# A nanobody interface with the Raineyella proteic killer suppression protein

The target is the proteic killer suppression protein from Raineyella.

Target sequence: MRAVDKRLERLANDDAARTKQLGAQAARRLLLRINELKSCSSEAELRAGPGNWHPVLHDWPGCLAGRVSGDFRIIVELMNDGEPYWLIKEIGHAYEH

Starting nanobody (VHH), numbered sequentially along the chain: QVQLQESGGGLVQPGGSLRLSCAASGSISGFDEGGWYRQAPGKQREPVAISAIGEPPEYAEPVKGRFTISRDNAQNKVYLQMNSLKPEDTAVYYCWLAPYSSYEVSWGQGTQVTVSS

Backbone model:
């Protein structure tokens, strides 16, 4: 699991940064989404679990969005650069709900 | 560990109604997200309805207007009222909850819903 920049990487890996930036409820939901990414190795597996992971056809082609709150999402793409891994592309108001 | 018990499944004719219930074991301090997924034979498990604190419920398109999710926060229960049932609603229905006491989601064992004439 990787992120496109250091801010997203910190949100994915640092409990205090998540809580400070997002508040306790959204930070907790984001941690659930992160744990789901760590335990899944395919789009089919991720979509079958919790988190309401679904494609975002127009705004993020080829990506899945996971629920953090009503208008907050985590956007990921399954990369295969020799081995499969999840790339976090956005956390925030990525599109209208 | 939180354990979930679904109830209310069964056999019903098209156009009929069922009410599913999901009870968490009595040792949790509440939950944030909760919902229902379903899996029909030969298909991938899919979301049906999702409830989260402070947000309106969300429904999959095939069930909008026919199914209603509700919750009892005091008793740690989630419900699914299913009206105007169709044969394509036939599936095993699973509840899930995200208890505040855990960073893991808990799943139920599933309850069979069969809609057949």
């Amino acid at each position: 699991m990787r992120a496109v920049d250091k801010r997203l990487e910190r949100l994915a890996n640092d409990d205090a940064a998540r809580t400070k930036q997002l508040g306790a409820q959204a930070a907790r939901r984001l941690l659930l989404r992160i744990n789901e990414l760590k335990s899944c190795s395919s789009e089919a597996e991720l979509r079958a679990g919790p988190g309401n992971w679904h494609p975002v056809l127009h705004d993020w082609p080829g990506c899945l969005a996971g629920r953090v709150s009503g208008d907050f999402r985590i956007i990921v793409e399954l990369m295969n650069d020799g081995e499969p891994y999840w790339l976090i592309k956005e956390i925030g108001h990525a599109y209208e709900h | 560990q939180v354990q979930l018990q679904e109830s209310g499944g069964g056999l019903v004719q098209p156009g009929g109604s069922l009410r599913l219930s999901c009870a968490a074991s009595g040792s949790i301090s509440g939950f944030d997200e909760g919902g229902w997924y379903r899996q029909a034979p030969g298909k991938q498990r899919e979301p049906v309805a999702i409830s989260a604190i402070g947000e309106p419920p969300e429904y999959a398109e095939p069930v909008k207007g026919r199914f209603t999710i509700s919750r009892d926060n005091a008793q740690n229960k989630v419900y699914l009222q299913m009206n105007s049932l169709k044969p394509e609603d036939t599936a095993v229905y699973y509840c899930w909850l995200a208890p505040y006491s855990s960073y893991e989601v808990s799943w139920g064992q599933g309850t069979q819903v069969t809609v057949s004439s």

Every structure here is a model of the complex, and every binding outcome is predicted rather than measured.

## CDR3 and target Arg28

The first candidate carries P99E in the binder's CDR3 loop and is predicted to bind worse. Pro99 makes a backbone hydrogen bond to target Arg28, whereas Glu99 cannot be placed reliably, so its contacts offer no explanation. Proline restricts backbone motion and may hold this loop in a useful shape.

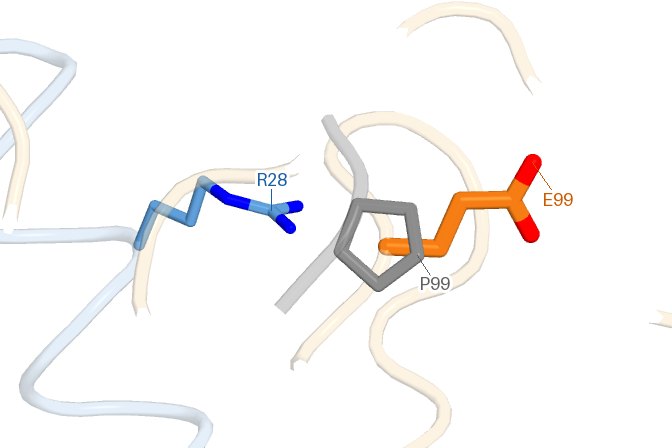
P99E beside target Arg28, with the old side chain in gray, the new one in orange and target residues in blue. In every panel, a dashed line is a polar contact in that particular model; only those that persist from model to model count as bonds in the text.

One position along, Y100D leaves predicted affinity about the same. Tyr100 rests against target Arg28, while Asp100 makes a backbone hydrogen bond to it, and binder Tyr37 gains contact with target Ala48. The added negative charge forms no salt bridge with the arginine. The starting design remains the parent sequence, the best so far and the basis for the next mutation.

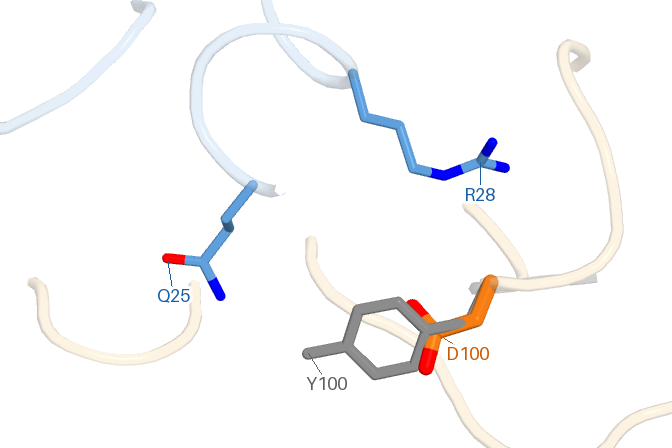
Y100D with target Gln25 and Arg28.

## CDR2 and the surface around target Asn52 and Arg67

For A52Y, in CDR2, the predicted effect is positive. The small alanine hardly reaches target Arg29 and Arg67, but tyrosine packs against both. An aromatic ring can lie along an arginine's flat charged end or its hydrocarbon stem, so it probably fills useful space here. Binder Asp32 also gains packing with target Arg29, as does binder Tyr37 with target Ala48. A52Y joins the parent sequence.

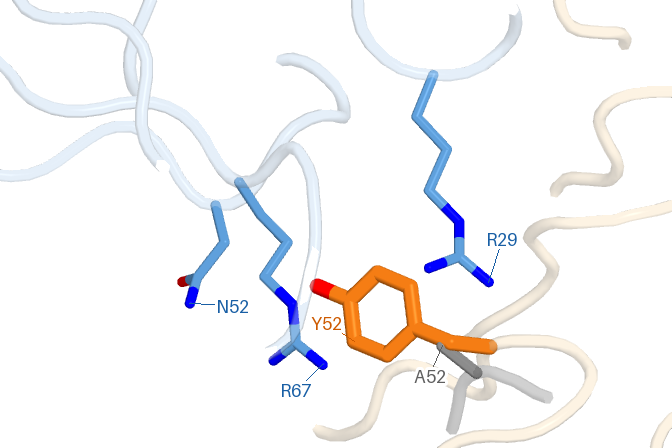
A52Y among target Arg29, Asn52 and Arg67.

E58K reverses a CDR2 charge and is computed to be unfavorable. Glu58 hydrogen-bonds to target Asn52 and lies against target Arg67, forming a salt bridge. Lysine gives up these contacts and brings a positive charge close to that arginine, which probably repels it.

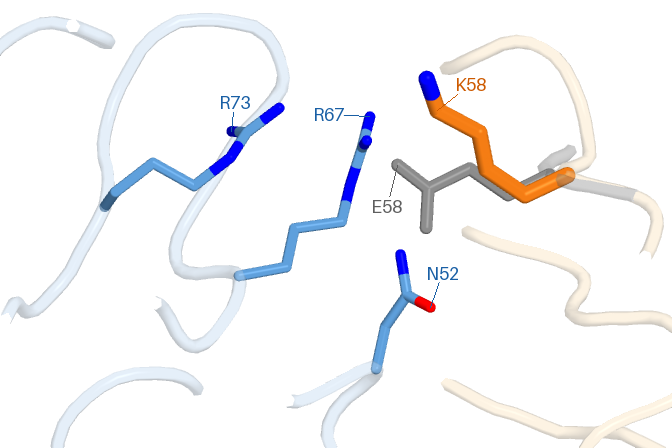
E58K near target Asn52, Arg67 and Arg73.

With E58Y at the same position, predicted affinity is higher. Tyrosine also gives up the salt bridge, but it packs against target Asn52, and framework Tyr37 gains a hydrogen bond to the backbone of that residue. An uncharged side chain may suit this site better, since a salt bridge does not always repay the cost of stripping water from a charge. E58Y is carried forward.

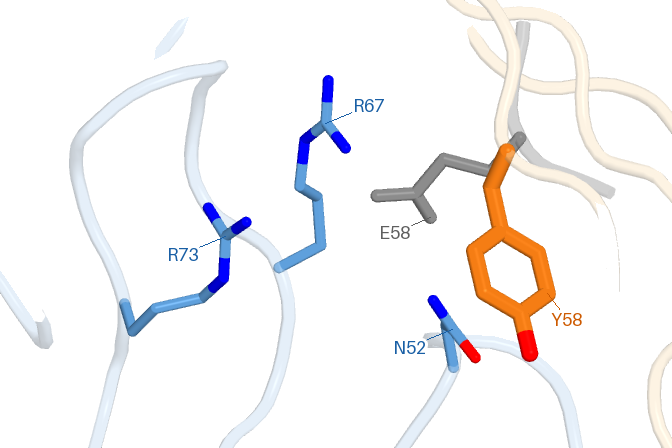
E58Y near target Asn52, Arg67 and Arg73.

The next candidate, with I50N in CDR2, is predicted to bind worse. Isoleucine sits against target Asn52, which the polar asparagine only grazes. Framework contacts also disappear: binder Tyr37 and Arg45 lose hydrogen bonds to the target backbone at Asn52 and Ala48, and binder Gln44 loses its packing with target Ala44. Ile50 may help seat this whole face of the nanobody, and it is retained.

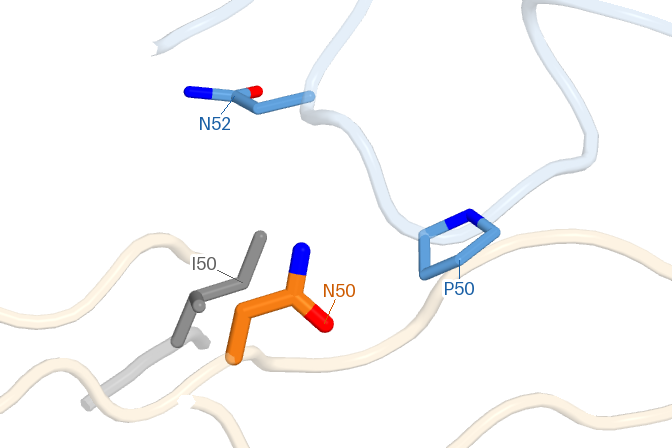
I50N with target Pro50 and Asn52.

E55L, also in CDR2, has a negative predicted effect. Glu55 forms salt bridges with target Arg29 and Arg67, touches target Ser69 and hydrogen-bonds to the backbone of target Gly70. Leucine packs against Arg67, Ser69 and Gly70 but cannot supply those polar bonds, and binder Ile53 loses a backbone hydrogen bond to target Gln25. Between two arginines, the acid seems to be worth more than hydrophobic contact, so Glu55 stays.

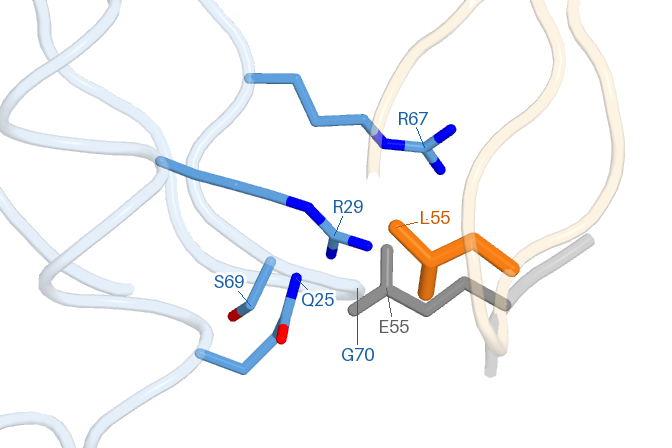
E55L amid target Gln25, Arg29, Arg67, Ser69 and Gly70.

## CDR3 along the target helix

Back in CDR3, Y100F is computed to be roughly neutral. Phenylalanine keeps the packing against target Arg28 and adds a backbone hydrogen bond to it, while binder Glu33 loses a salt bridge to target Arg29. The tyrosine hydroxyl appears dispensable, and the parent sequence is unchanged.

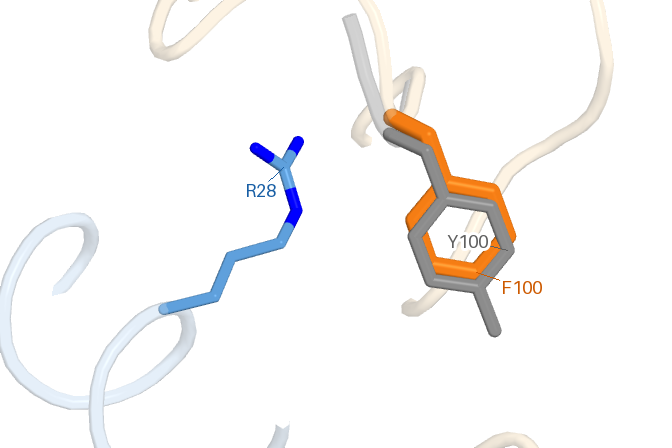
Y100F beside target Arg28.

A98Y enlarges a nearby CDR3 side chain and is computed to be favorable. Alanine contacts only target Leu32. Tyrosine keeps that contact, extends to target Pro50 and hydrogen-bonds to target Glu36. The likely advantage is a ring that covers nonpolar surface while its hydroxyl finds a polar partner.

Elsewhere, binder Tyr100 gains a backbone hydrogen bond to target Arg28 and binder Tyr103 reaches target Leu32, although binder Asp32 loses its packing against target Arg29. A98Y enters the parent sequence.

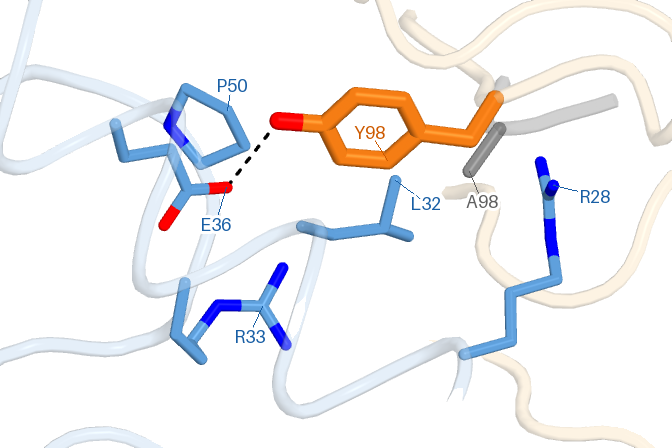
A98Y with target Arg28, Leu32, Arg33, Glu36 and Pro50.

Further along CDR3, Y103W makes little difference to predicted affinity. Tryptophan lies against target Arg28, Leu31 and Leu32, just as tyrosine does, while the backbone hydrogen bond from binder Tyr100 to Arg28 is lost. The larger ring finds no new partner and is not adopted.

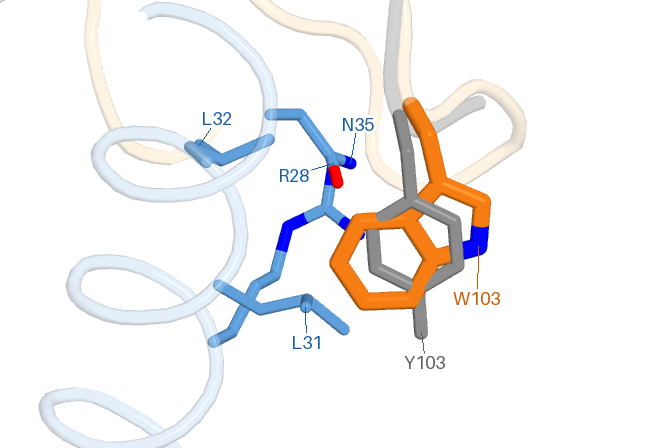
Y103W alongside target Arg28, Leu31, Leu32 and Asn35.

A candidate with Y103D is predicted to bind about as well as the parent sequence. Aspartate exchanges the ring's packing for a salt bridge with target Arg28. Binder Glu33 loses its salt bridge to target Arg29, and binder Tyr37 and Tyr100 lose hydrogen bonds to target Asn52 and Arg28, respectively. The new charge pair may offset these losses, but Tyr103 is kept.

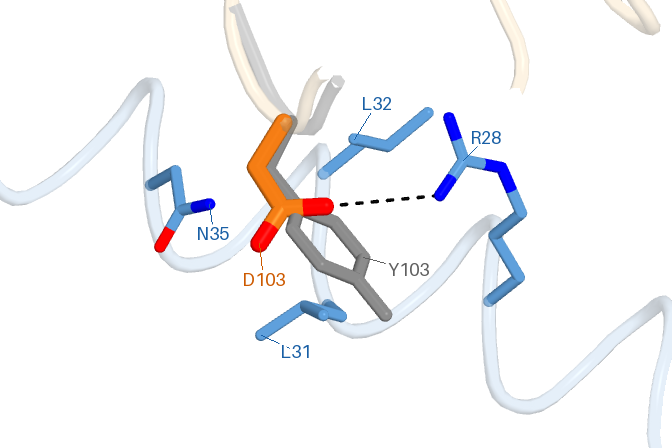
Y103D alongside target Arg28, Leu31, Leu32 and Asn35.

For Y100N, the predicted effect is neutral. Asparagine only brushes target Arg28, without tyrosine's packing or backbone hydrogen bond, and binder Tyr103 also loses contact with that arginine. These interactions apparently contribute little. Tyr100 remains in place.

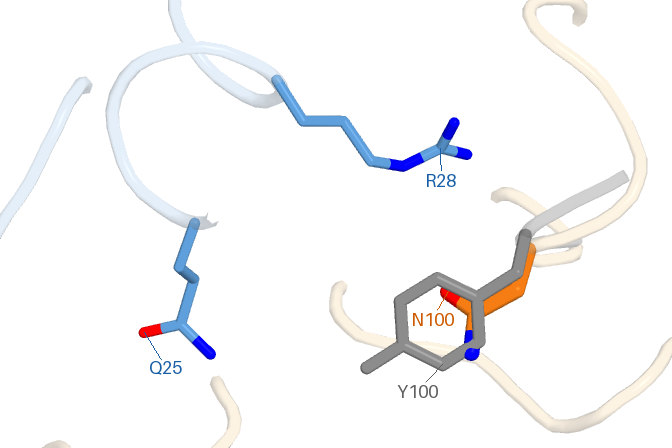
Y100N with target Gln25 and Arg28.

Y103R puts a positive charge in CDR3, and predicted affinity again holds steady. Arginine keeps contact with target Leu31 but not with target Arg28 or Leu32, and binder Tyr100 loses its backbone hydrogen bond to Arg28. Aromatic, acidic and basic residues all fare alike, suggesting that position 103 is permissive. The mutation is not carried forward.

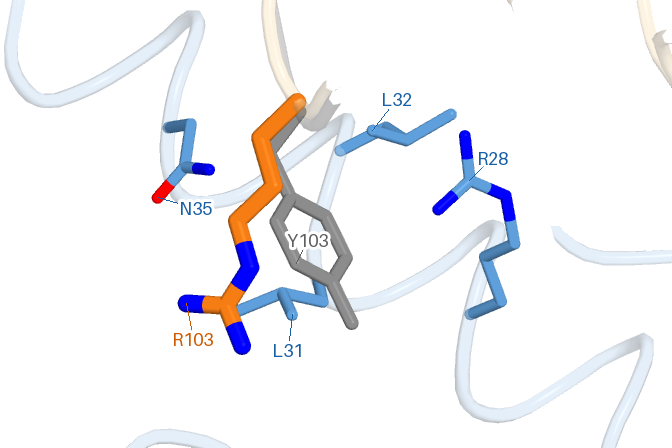
Y103R alongside target Arg28, Leu31, Leu32 and Asn35.

## CDR2 at target Asn52 and CDR1 at target Arg29

Y58F removes a hydroxyl from CDR2 with no appreciable change in predicted binding. Both rings rest against target Asn52, so the hydroxyl seems unnecessary. The parent sequence keeps tyrosine.

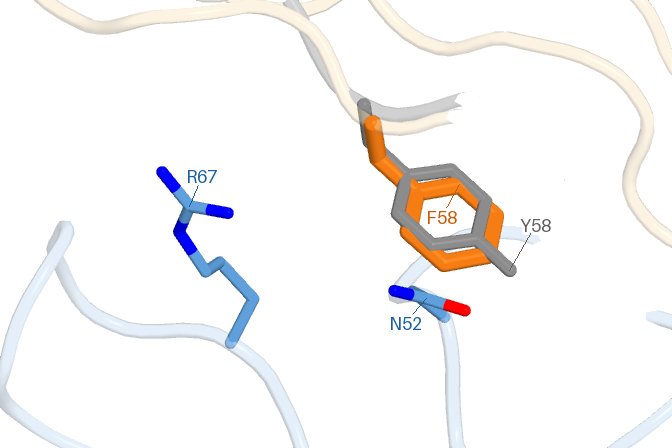
Y58F near target Asn52 and Arg67.

Y58S removes the ring itself and is also computed to be neutral. Serine hydrogen-bonds to target Asn52 instead of packing against it, and binder Trp107 loses contact with target Pro50. Tyr58 stays, but its advantage over glutamate evidently does not require a ring. What tyrosine, phenylalanine and serine share is that they engage Asn52 without carrying a charge.

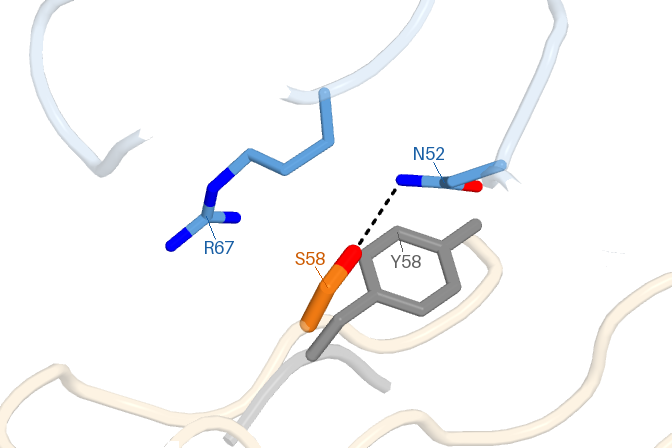
Y58S near target Asn52 and Arg67.

With D32Q in CDR1, predicted affinity is lower. Aspartate forms a salt bridge with target Arg29, whereas the longer, neutral glutamine leans against target Arg28. Binder Ile53 also loses its backbone hydrogen bond to Arg29. Asp32 may therefore both attract that arginine and position it for CDR2, and it is retained.

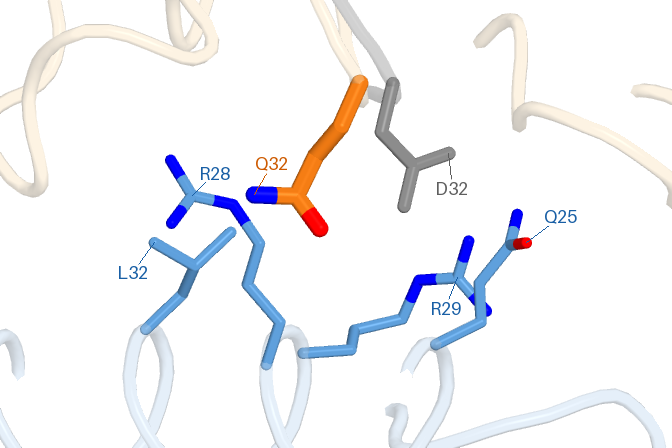
D32Q with target Gln25, Arg28, Arg29 and Leu32.

## The interface as a whole

The best design combines A52Y, E58Y and A98Y. It is predicted to bind far better than the starting nanobody, although confidence in its modeled interface is moderate.

Final sequence: QVQLQESGGGLVQPGGSLRLSCAASGSISGFDEGGWYRQAPGKQREPVAISYIGEPPYYAEPVKGRFTISRDNAQNKVYLQMNSLKPEDTAVYYCWLYPYSSYEVSWGQGTQVTVSS

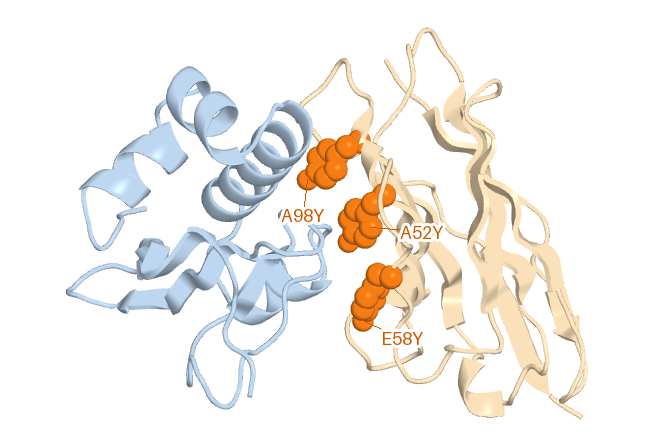
The final complex, with the target in pale blue, the binder in pale orange and side chains that differ from the start as orange spheres.

The predictions favor a binder that meets target Arg29 and Arg67 with both charge and shape: acidic residues at binder positions 32 and 55, and tyrosine at 52. Facing target Asn52, they favor hydrophobic Ile50 and an uncharged residue at 58, either aromatic or small and polar. In CDR3 they favor Pro99, along with Tyr98 to reach target Leu32, Pro50 and Glu36. Binder positions 100 and 103 accept varied chemistry. Framework Tyr37, Gln44, Arg45 and Trp107 also contact the target in the model, though their importance is untested.

The changes to avoid, by these predictions, are neutralizing binder Asp32 or Glu55, placing a charge at 58 (especially a positive one), making Ile50 polar, and exchanging Pro99 for glutamate.